# Study Guide: A Nanobody Against the Flagellar Protein FlgN

Target, the flagellar protein FlgN from Aliidiomarina: MAALLADLLEQQIAQLTQLVELQASEKQLLVQRAAPALETLTDQKEALLDQIQTLDEQIAEHPQKEIISTHPQLRDKRKQIIQLMESCQTNNEVNGQIVRMTLGRIQNLKQSIQAAYTGTTVTYTNKGKTSTGPSGSSIKA

Starting nanobody, numbered sequentially along the chain: QVQLVESGGGLVQVGGSLRLSCVVSGSVSRIRVMGWYRQAPGKRREMVADIFSDGSTMYAGSVKGRFTISRDNAKKTSYLQMNNVKPEDTGVYYCRLRSDGDYWGQGTQVTVSS

This is the structural model for those sequences.
């Protein structure tokens, strides 16, 4: 049975709100240089981004998705979602700047030791550039 | 060599309960996340539940309130308690471990019968 479109949009609002909260926590941990807690929060953020992507795909495949633009209640939820996505993008840019400053120091050290074994990369991109999408493609860590 | 061995899958009636277990064998430096994913025929693999190193959890919306993930660090084991199962819970359930690497089990079949 397909979930009601309004329920899916409300879930998306909740997930994006949670992401905003995680990004605020991320910022605090980045400033404090709390590496163990930051690693856990990064894992939580990746899990949440995967959930957000899954829900977005459900909405895109919903049989009634076309009514979002014309139904007043759904249109209001979409407006709220857009505002939340803009906040997430801004937060991602701020947190990305902090990470880039830190990674620059680490990358200089790694270049002096060994750079031949670049395995896993971590992407910190704004939400609008599919920060949840590319597996295996990202900045080098 | 790290291996993940799932157990507890099988046939369960709608509204019933089932408990999946995933035992990590081998030497692994640090377990950050233990998780469960599932794949129904013709669908992509989806996250079901994750439990993080600080004990916090995340659930897919479709299972929240019905499933509970837990972990036993001494036994290097994660559990997925599945309550009030529905036909849409049918699929192959995979254990996932994120540590010094990203590891997957072979999967265990869960079939919910009406």
């Amino acid at each position: 049975m397909a979930a009601l479109l309004a329920d899916l949009l409300e879930q998306q609002i909740a997930q994006l709100t949670q992401l905003v909260e995680l990004q605020a926590s991320e910022k605090q941990l980045l400033v404090q240089r709390a590496a163990p807690a930051l690693e856990t929060l990064t894992d939580q953020k990746e899990a949440l981004l995967d959930q957000i992507q899954t829900l977005d795909e459900q909405i895109a495949e919903h049989p009634q998705k076309e009514i979002i633009s014309t139904h007043p209640q759904l249109r209001d939820k979409r407006k709220q979602i857009i505002q939340l996505m803009e906040s997430c993008q801004t937060n991602n840019e701020v947190n990305g700047q902090i990470v880039r400053m830190t990674l620059g120091r680490i990358q200089n050290l790694k270049q002096s030791i060994q750079a031949a074994y670049t395995g896993t990369t971590v992407t910190y991109t704004n939400k609008g550039k599919t920060s949840t999408g590319p597996s295996g493609s990202s900045i080098k860590a | 060599q790290v291996q993940l061995v799932e157990s507890g899958g099988g046939l369960v009636q709608v509204g019933g309960s089932l408990r999946l277990s995933c035992v990590v064998s081998g030497s692994v430096s640090r377990i950050r996340v233990m998780g469960w994913y599932r794949q129904a025929p013709g669908k992509r693999r989806e996250m079901v539940a994750d439990i993080f190193s600080d004990g916090s959890t995340m659930y897919a919306g479709s299972v929240k309130g019905r499933f509970t993930i837990s972990r036993d660090n001494a036994k290097k084991t994660s559990y997925l308690q599945m309550n009030n199962v529905k036909p849409e819970d049918t699929g192959v359930y995979y254990c996932r471990l994120r540590s010094d690497g990203d590891y997957w089990g072979q999967g265990t079949q869960v079939t919910v019968s009406s």

Every structure and every outcome here is computed: the changes in binding are predictions, and none has been measured.

## 1. M58Y

Problem: In the starting design, the binder's M58, in CDR2, packs against Q44, A47 and L48 of the target. The substitution M58Y puts an aromatic ring with a polar hydroxyl there. Does the candidate help or hurt?

Solution: It is expected to hurt badly, so M58 stays. The model finds no placement for Y58 that can be trusted, so its new contacts cannot be read. One inference is that the flexible methionine suits this pose better than a bulky, rigid ring.

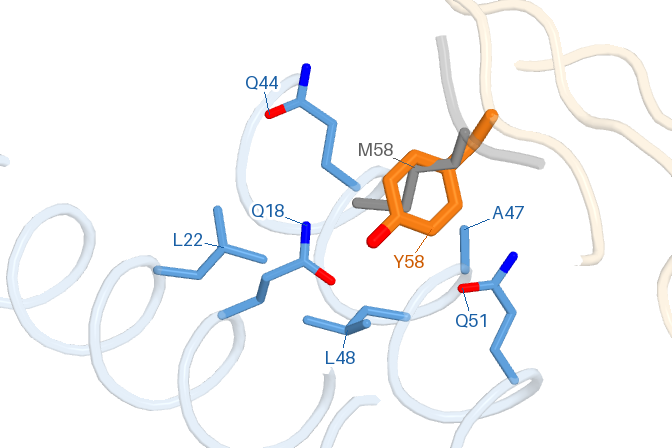
Close-up of M58Y with the target's Q18, L22, Q44, A47, L48 and Q51; the old side chain is gray, the new one orange and the target's residues blue. Dashes in these pictures mark polar contacts in a single prediction; only those that persist from model to model count as bonds in the text.

## 2. M58V

Problem: The same CDR2 position is now tested with a shorter side chain. M58V keeps the residue hydrophobic but trims it. What happens to the packing on the target's Q44, A47 and L48?

Solution: The modelled interface deteriorates sharply, and the best design so far keeps M58. Again the variant has no reliable pose. Valine is probably too short to cover what methionine covers, so being hydrophobic does not seem to be enough here.

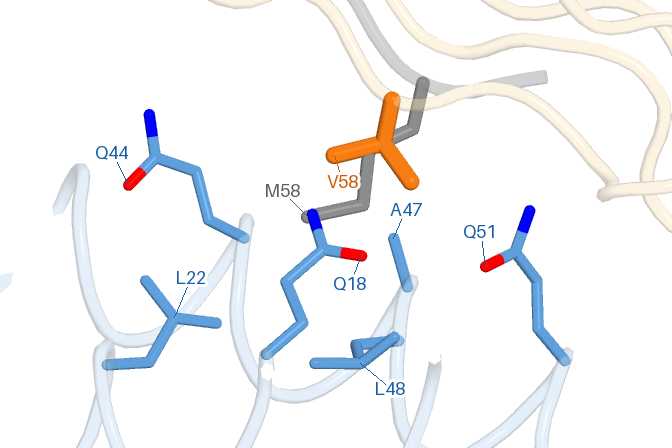
Close-up of M58V with the target's Q18, L22, Q44, A47, L48 and Q51.

## 3. R30F, S56G and Y59V

Problem: This candidate changes three binder residues. R30, in CDR1, forms a salt bridge with the target's E39. In CDR2, S56 hydrogen-bonds to Q44, and the backbone of Y59 hydrogen-bonds to Q51. What do R30F, S56G and Y59V do together?

Solution: Together they are expected to hurt a great deal, and none is kept. No dependable pose emerges. R30F removes a positive charge facing an acidic residue and S56G removes a hydroxyl, so lost polar contacts are a plausible cause, but the trial cannot divide the blame.

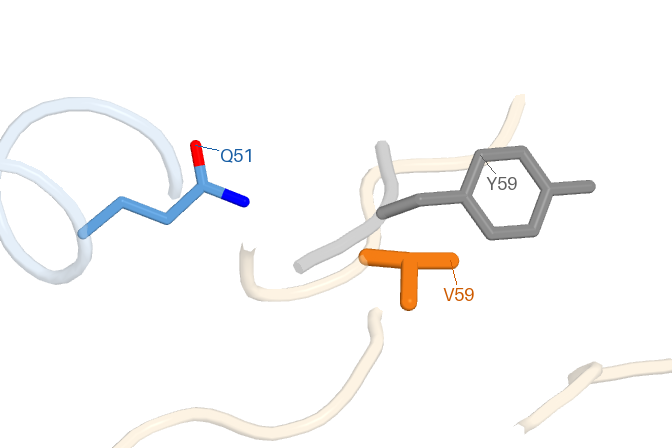
Close-up of Y59V with the target's Q51.

## 4. R32Q, F52K and Y59N

Problem: In CDR1, the binder's R32 packs on the target's E39 and forms a salt bridge with D43. In CDR2, F52 packs on D43, Q44 and A47, while Y59 offers its backbone to Q51. How does the candidate with R32Q, F52K and Y59N fare?

Solution: Much worse, by prediction, and the best design so far is unchanged. The variant cannot be placed with confidence. R32Q gives up the charge that pairs with D43, which may matter, though F52K and Y59N came along and their shares remain unknown.

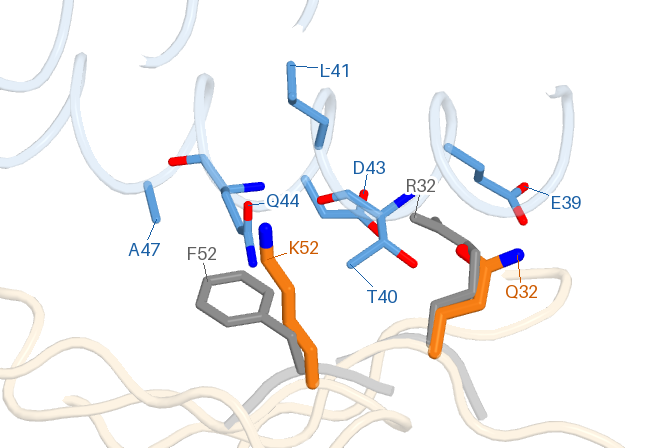
Close-up of F52K and R32Q, the variant laid onto the earlier design's pose, with the target's E39, T40, L41, D43, Q44 and A47.

## 5. D54N

Problem: The binder's D54, in CDR2, packs on the target's T40. D54N keeps nearly the same size and shape but removes the negative charge. Does the charge matter?

Solution: Apparently little: the predicted binding is about the same. The substitution is not carried forward. N54 still packs on T40, although the binder's R32 loses its packing on E39. The likely reading is that a side chain of this size and polarity suffices beside an uncharged threonine.

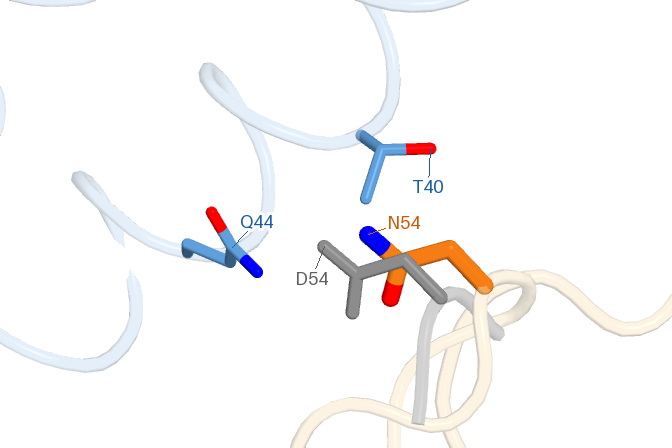
Close-up of D54N with the target's T40 and Q44.

## 6. R32K, F52I and S56L

Problem: Here R32K keeps a positive charge near the target's E39 and D43, F52I swaps an aromatic ring for a branched aliphatic chain over D43, Q44 and A47, and S56L replaces the serine that hydrogen-bonds to Q44. What is the combined effect?

Solution: The modelled interface deteriorates severely, and all three substitutions are dropped. With no credible pose, the contacts cannot say which change is to blame. Leucine cannot replace serine's side-chain hydrogen bond, which is one possible contributor among three.

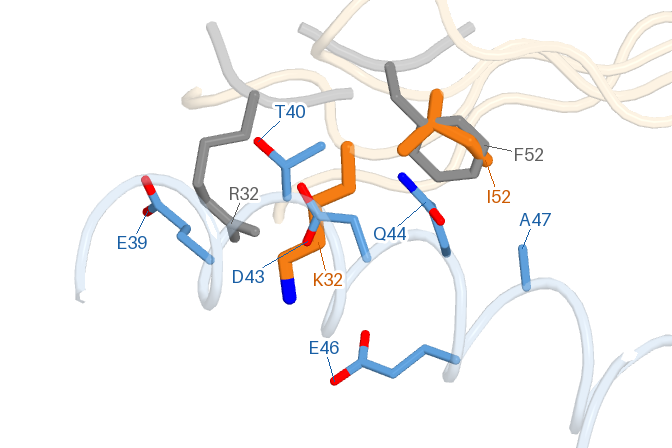
Close-up of F52I and R32K with the target's E39, T40, D43, Q44, E46 and A47.

## 7. Y59K

Problem: The binder's Y59 reaches the target's Q51 through a backbone hydrogen bond. Y59K replaces the aromatic side chain with a long, charged one. Does the interface notice?

Solution: Hardly, by prediction: the candidate ranks level with the best design so far, which keeps Y59. K59 makes only marginal contact with Q51, and M58 no longer packs on A47, but R32 now packs on D43. These small losses and gains may roughly cancel.

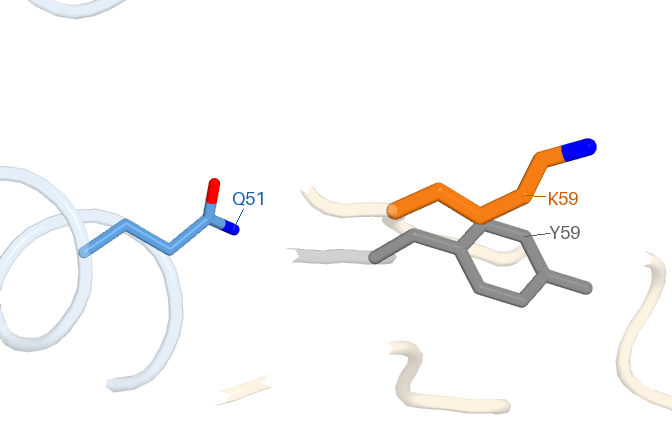
Close-up of Y59K with the target's Q51.

## 8. S56L

Problem: S56L now appears alone. The binder's S56 hydrogen-bonds to the target's Q44; leucine is larger and purely hydrophobic. What follows?

Solution: A large predicted loss, so S56 remains. L56 has no confident placement. The lost hydrogen bond and the added bulk beside a polar glutamine both fit the result. This single change is enough to do harm, so it could account for much of the earlier failure that included it.

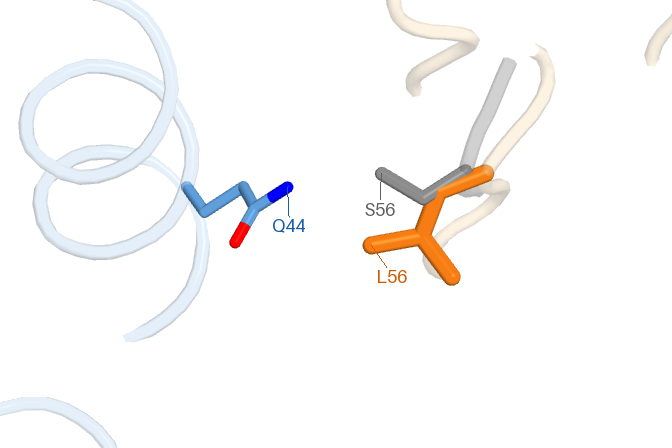
Close-up of S56L with the target's Q44.

## 9. D54A

Problem: Position 54 returns with a different question. D54A removes the whole polar group and leaves a small methyl facing the target's T40. Is that tolerated?

Solution: It is expected to hurt badly, and D54 is retained. The model offers no pose to rely on. Since asparagine was roughly neutral here, the trouble probably lies in losing size and polarity rather than charge.

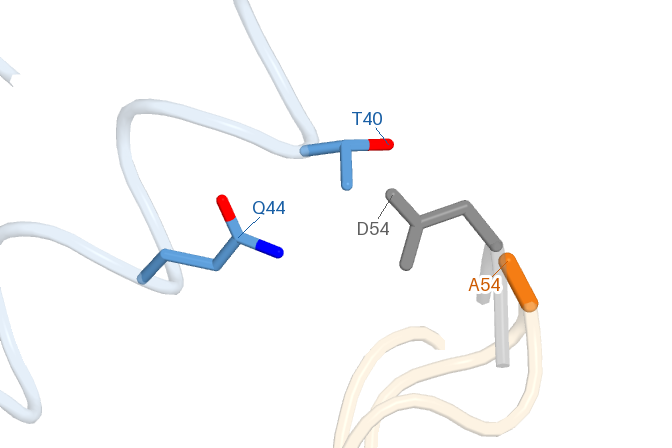
Close-up of D54A with the target's T40 and Q44.

## 10. F52P

Problem: The binder's F52 packs on the target's D43, Q44 and A47. F52P trades the large ring for a compact, rigid residue in CDR2. Does the candidate gain or lose?

Solution: The modelled interface improves, and F52P is carried forward. P52 still packs on the same three residues, while the whole pose shifts. R30 gains a salt bridge with D43, and R32 gains one with E46 and packs on D43. In exchange, R32 leaves E39, and the hydrogen bonds from S53 to T40 and S56 to Q44 disappear. Better charge pairing with the acidic target is the likely benefit.

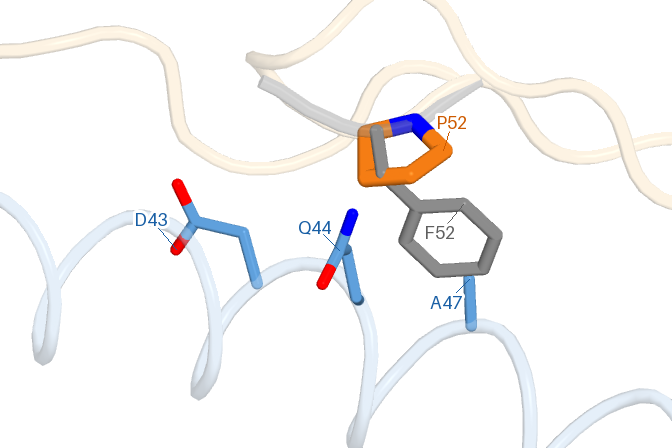
Close-up of F52P, the old binder laid onto the new pose, with the target's D43, Q44 and A47.

## 11. D54N, S56N and M58Y

Problem: In the best design so far, which has P52, the binder's D54 packs on the target's T40 and Q44 and hydrogen-bonds to Q44, S56 makes only slight contact with Q44, and M58 packs on A47 and L48. What do D54N, S56N and M58Y do together?

Solution: They are expected to help, and all three are carried forward. N54 keeps the contacts of D54, and N56 touches Q44 as lightly as before. Y58 keeps A47 and L48, adds packing on Q51 and hydrogen-bonds to Q44. The visible gain is therefore at 58, perhaps because tyrosine is both aromatic and polar, but the three were not separated. M58Y failed in the original pose; the shifted pose or the new neighbors may explain the difference.

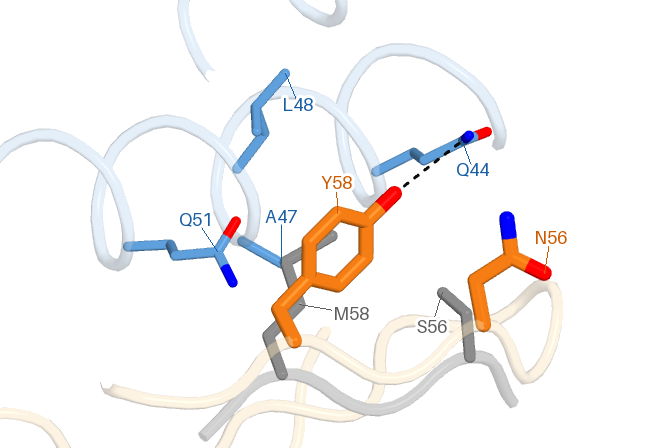
Close-up of M58Y and S56N with the target's Q44, A47, L48 and Q51.

## 12. P52L, Y59I and R98K

Problem: The binder's P52 packs on the target's D43, Q44 and A47, the Y59 backbone bonds to Q51, and R98, in CDR3, forms salt bridges with E46 and D50. How does the candidate with P52L, Y59I and R98K compare?

Solution: Far worse, by prediction, and nothing is adopted. The pose is not reliable. R98K preserves the positive charge, so simple charge loss does not explain the result; the contacts leave the cause open.

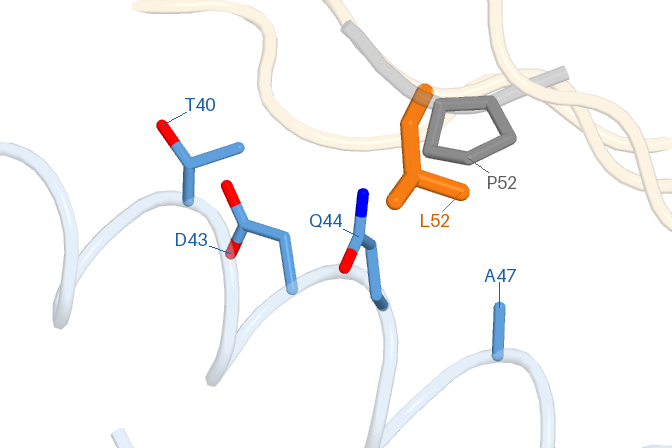
Close-up of P52L with the target's T40, D43, Q44 and A47.

## 13. R30K, Y59H and R96H

Problem: The binder's R30 now bridges the target's E39 and D43, and R96, in CDR3, pairs with D50. The candidate combines R30K, Y59H and R96H. Is the interface preserved?

Solution: No: the modelled interface deteriorates greatly, and the best design so far stands. No firm pose is found. Histidine carries positive charge less dependably than arginine, so R96H may weaken the pairing with D50, but the other two substitutions cannot be cleared.

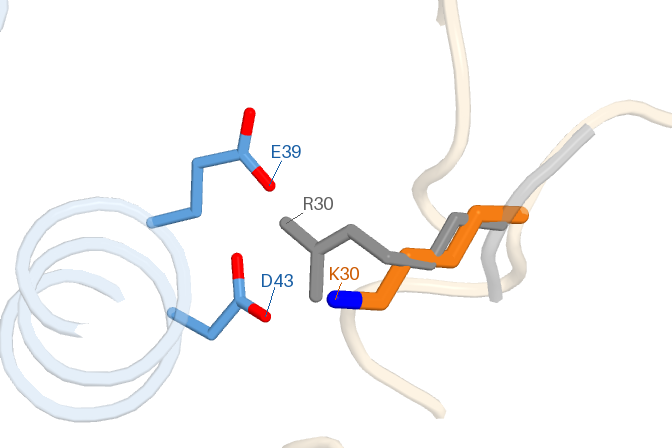
Close-up of R30K, the variant laid onto the earlier design's pose, with the target's E39 and D43.

## 14. Y58H

Problem: The binder's Y58 hydrogen-bonds to the target's Q44 and packs on A47, L48 and Q51. Y58H keeps an aromatic, polar side chain but makes it smaller. Is that close enough?

Solution: Evidently not in the model, which predicts a large loss; Y58 stays. H58 cannot be placed confidently. The smaller ring probably covers less of this mixed polar and greasy patch.

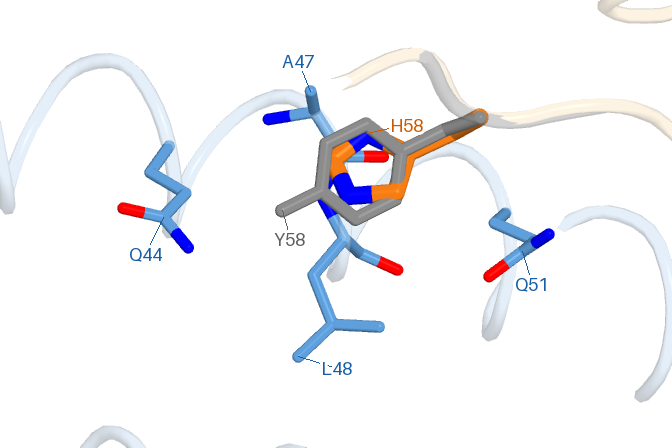
Close-up of Y58H, the variant laid onto the earlier design's pose, with the target's Q44, A47, L48 and Q51.

## 15. S53Y, N54T and Y58N

Problem: In CDR2, the binder's S53 packs on and hydrogen-bonds to the target's D43, N54 contacts T40 and Q44, and Y58 holds its patch. What do S53Y, N54T and Y58N do together?

Solution: They are expected to hurt severely, and none is kept. Once more the pose is untrustworthy. Y58N removes the aromatic ring, a plausible part of the loss, but S53Y and N54T are not tested apart from it.

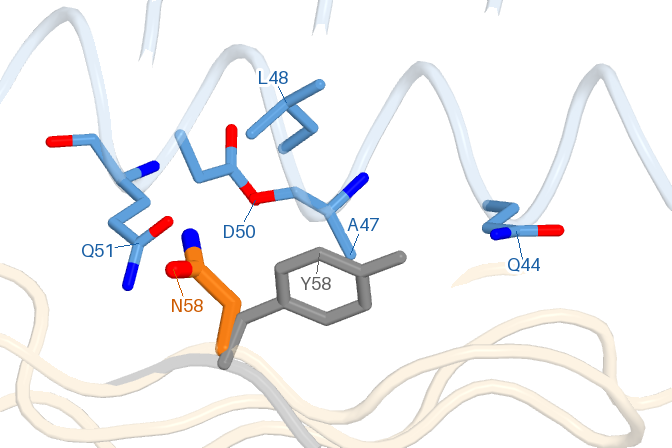
Close-up of Y58N, the variant laid onto the earlier design's pose, with the target's Q44, A47, L48, D50 and Q51.

## The overall best design

The best design overall carries F52P, D54N, S56N and M58Y, and its predicted binding is far better than the start's: QVQLVESGGGLVQVGGSLRLSCVVSGSVSRIRVMGWYRQAPGKRREMVADIPSNGNTYYAGSVKGRFTISRDNAKKTSYLQMNNVKPEDTGVYYCRLRSDGDYWGQGTQVTVSS

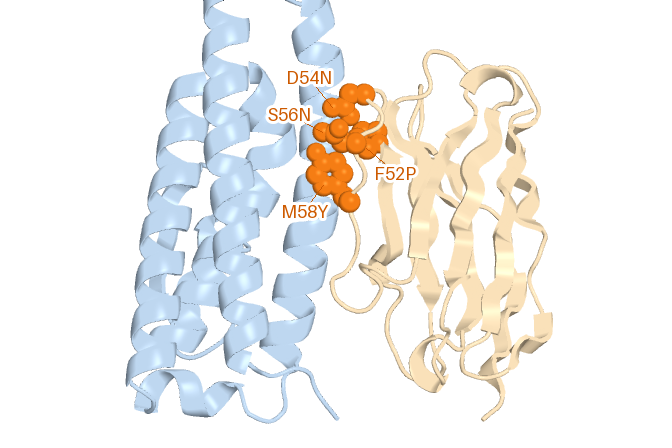
The whole final complex, with the target pale blue, the binder pale orange and the side chains that differ from the start as orange spheres.

## What this target wants from a binder

The target presents a helical surface rich in acidic residues, and the predictions favor meeting it with arginines. In the final model, the binder's R30 and R32 pair with E39, D43 and E46, R96 and R98 with D50 and E46, and the framework's R44 with E57 and E61. Changes at 30, 32, 96 and 98 appear only in losing groups, so keeping these arginines is prudent rather than proven.

CDR2 supplies the close fit. Position 52 favors compact proline; lysine, isoleucine and leucine fail there, but only in company. Position 54 wants a small polar side chain: aspartate and asparagine serve, while alanine alone is costly. Position 56 accepts serine or asparagine, and leucine should be avoided. Position 58 favors tyrosine in the shifted pose, where histidine alone fails; in the original pose, methionine outranks both tyrosine and valine. Position 59 works through its backbone and tolerates lysine, while its other replacements fail only within groups.

Avoid adding negative charge near this surface. The binder's own D50 already sits close to the target's D50, a like-charge contact that no trial examines.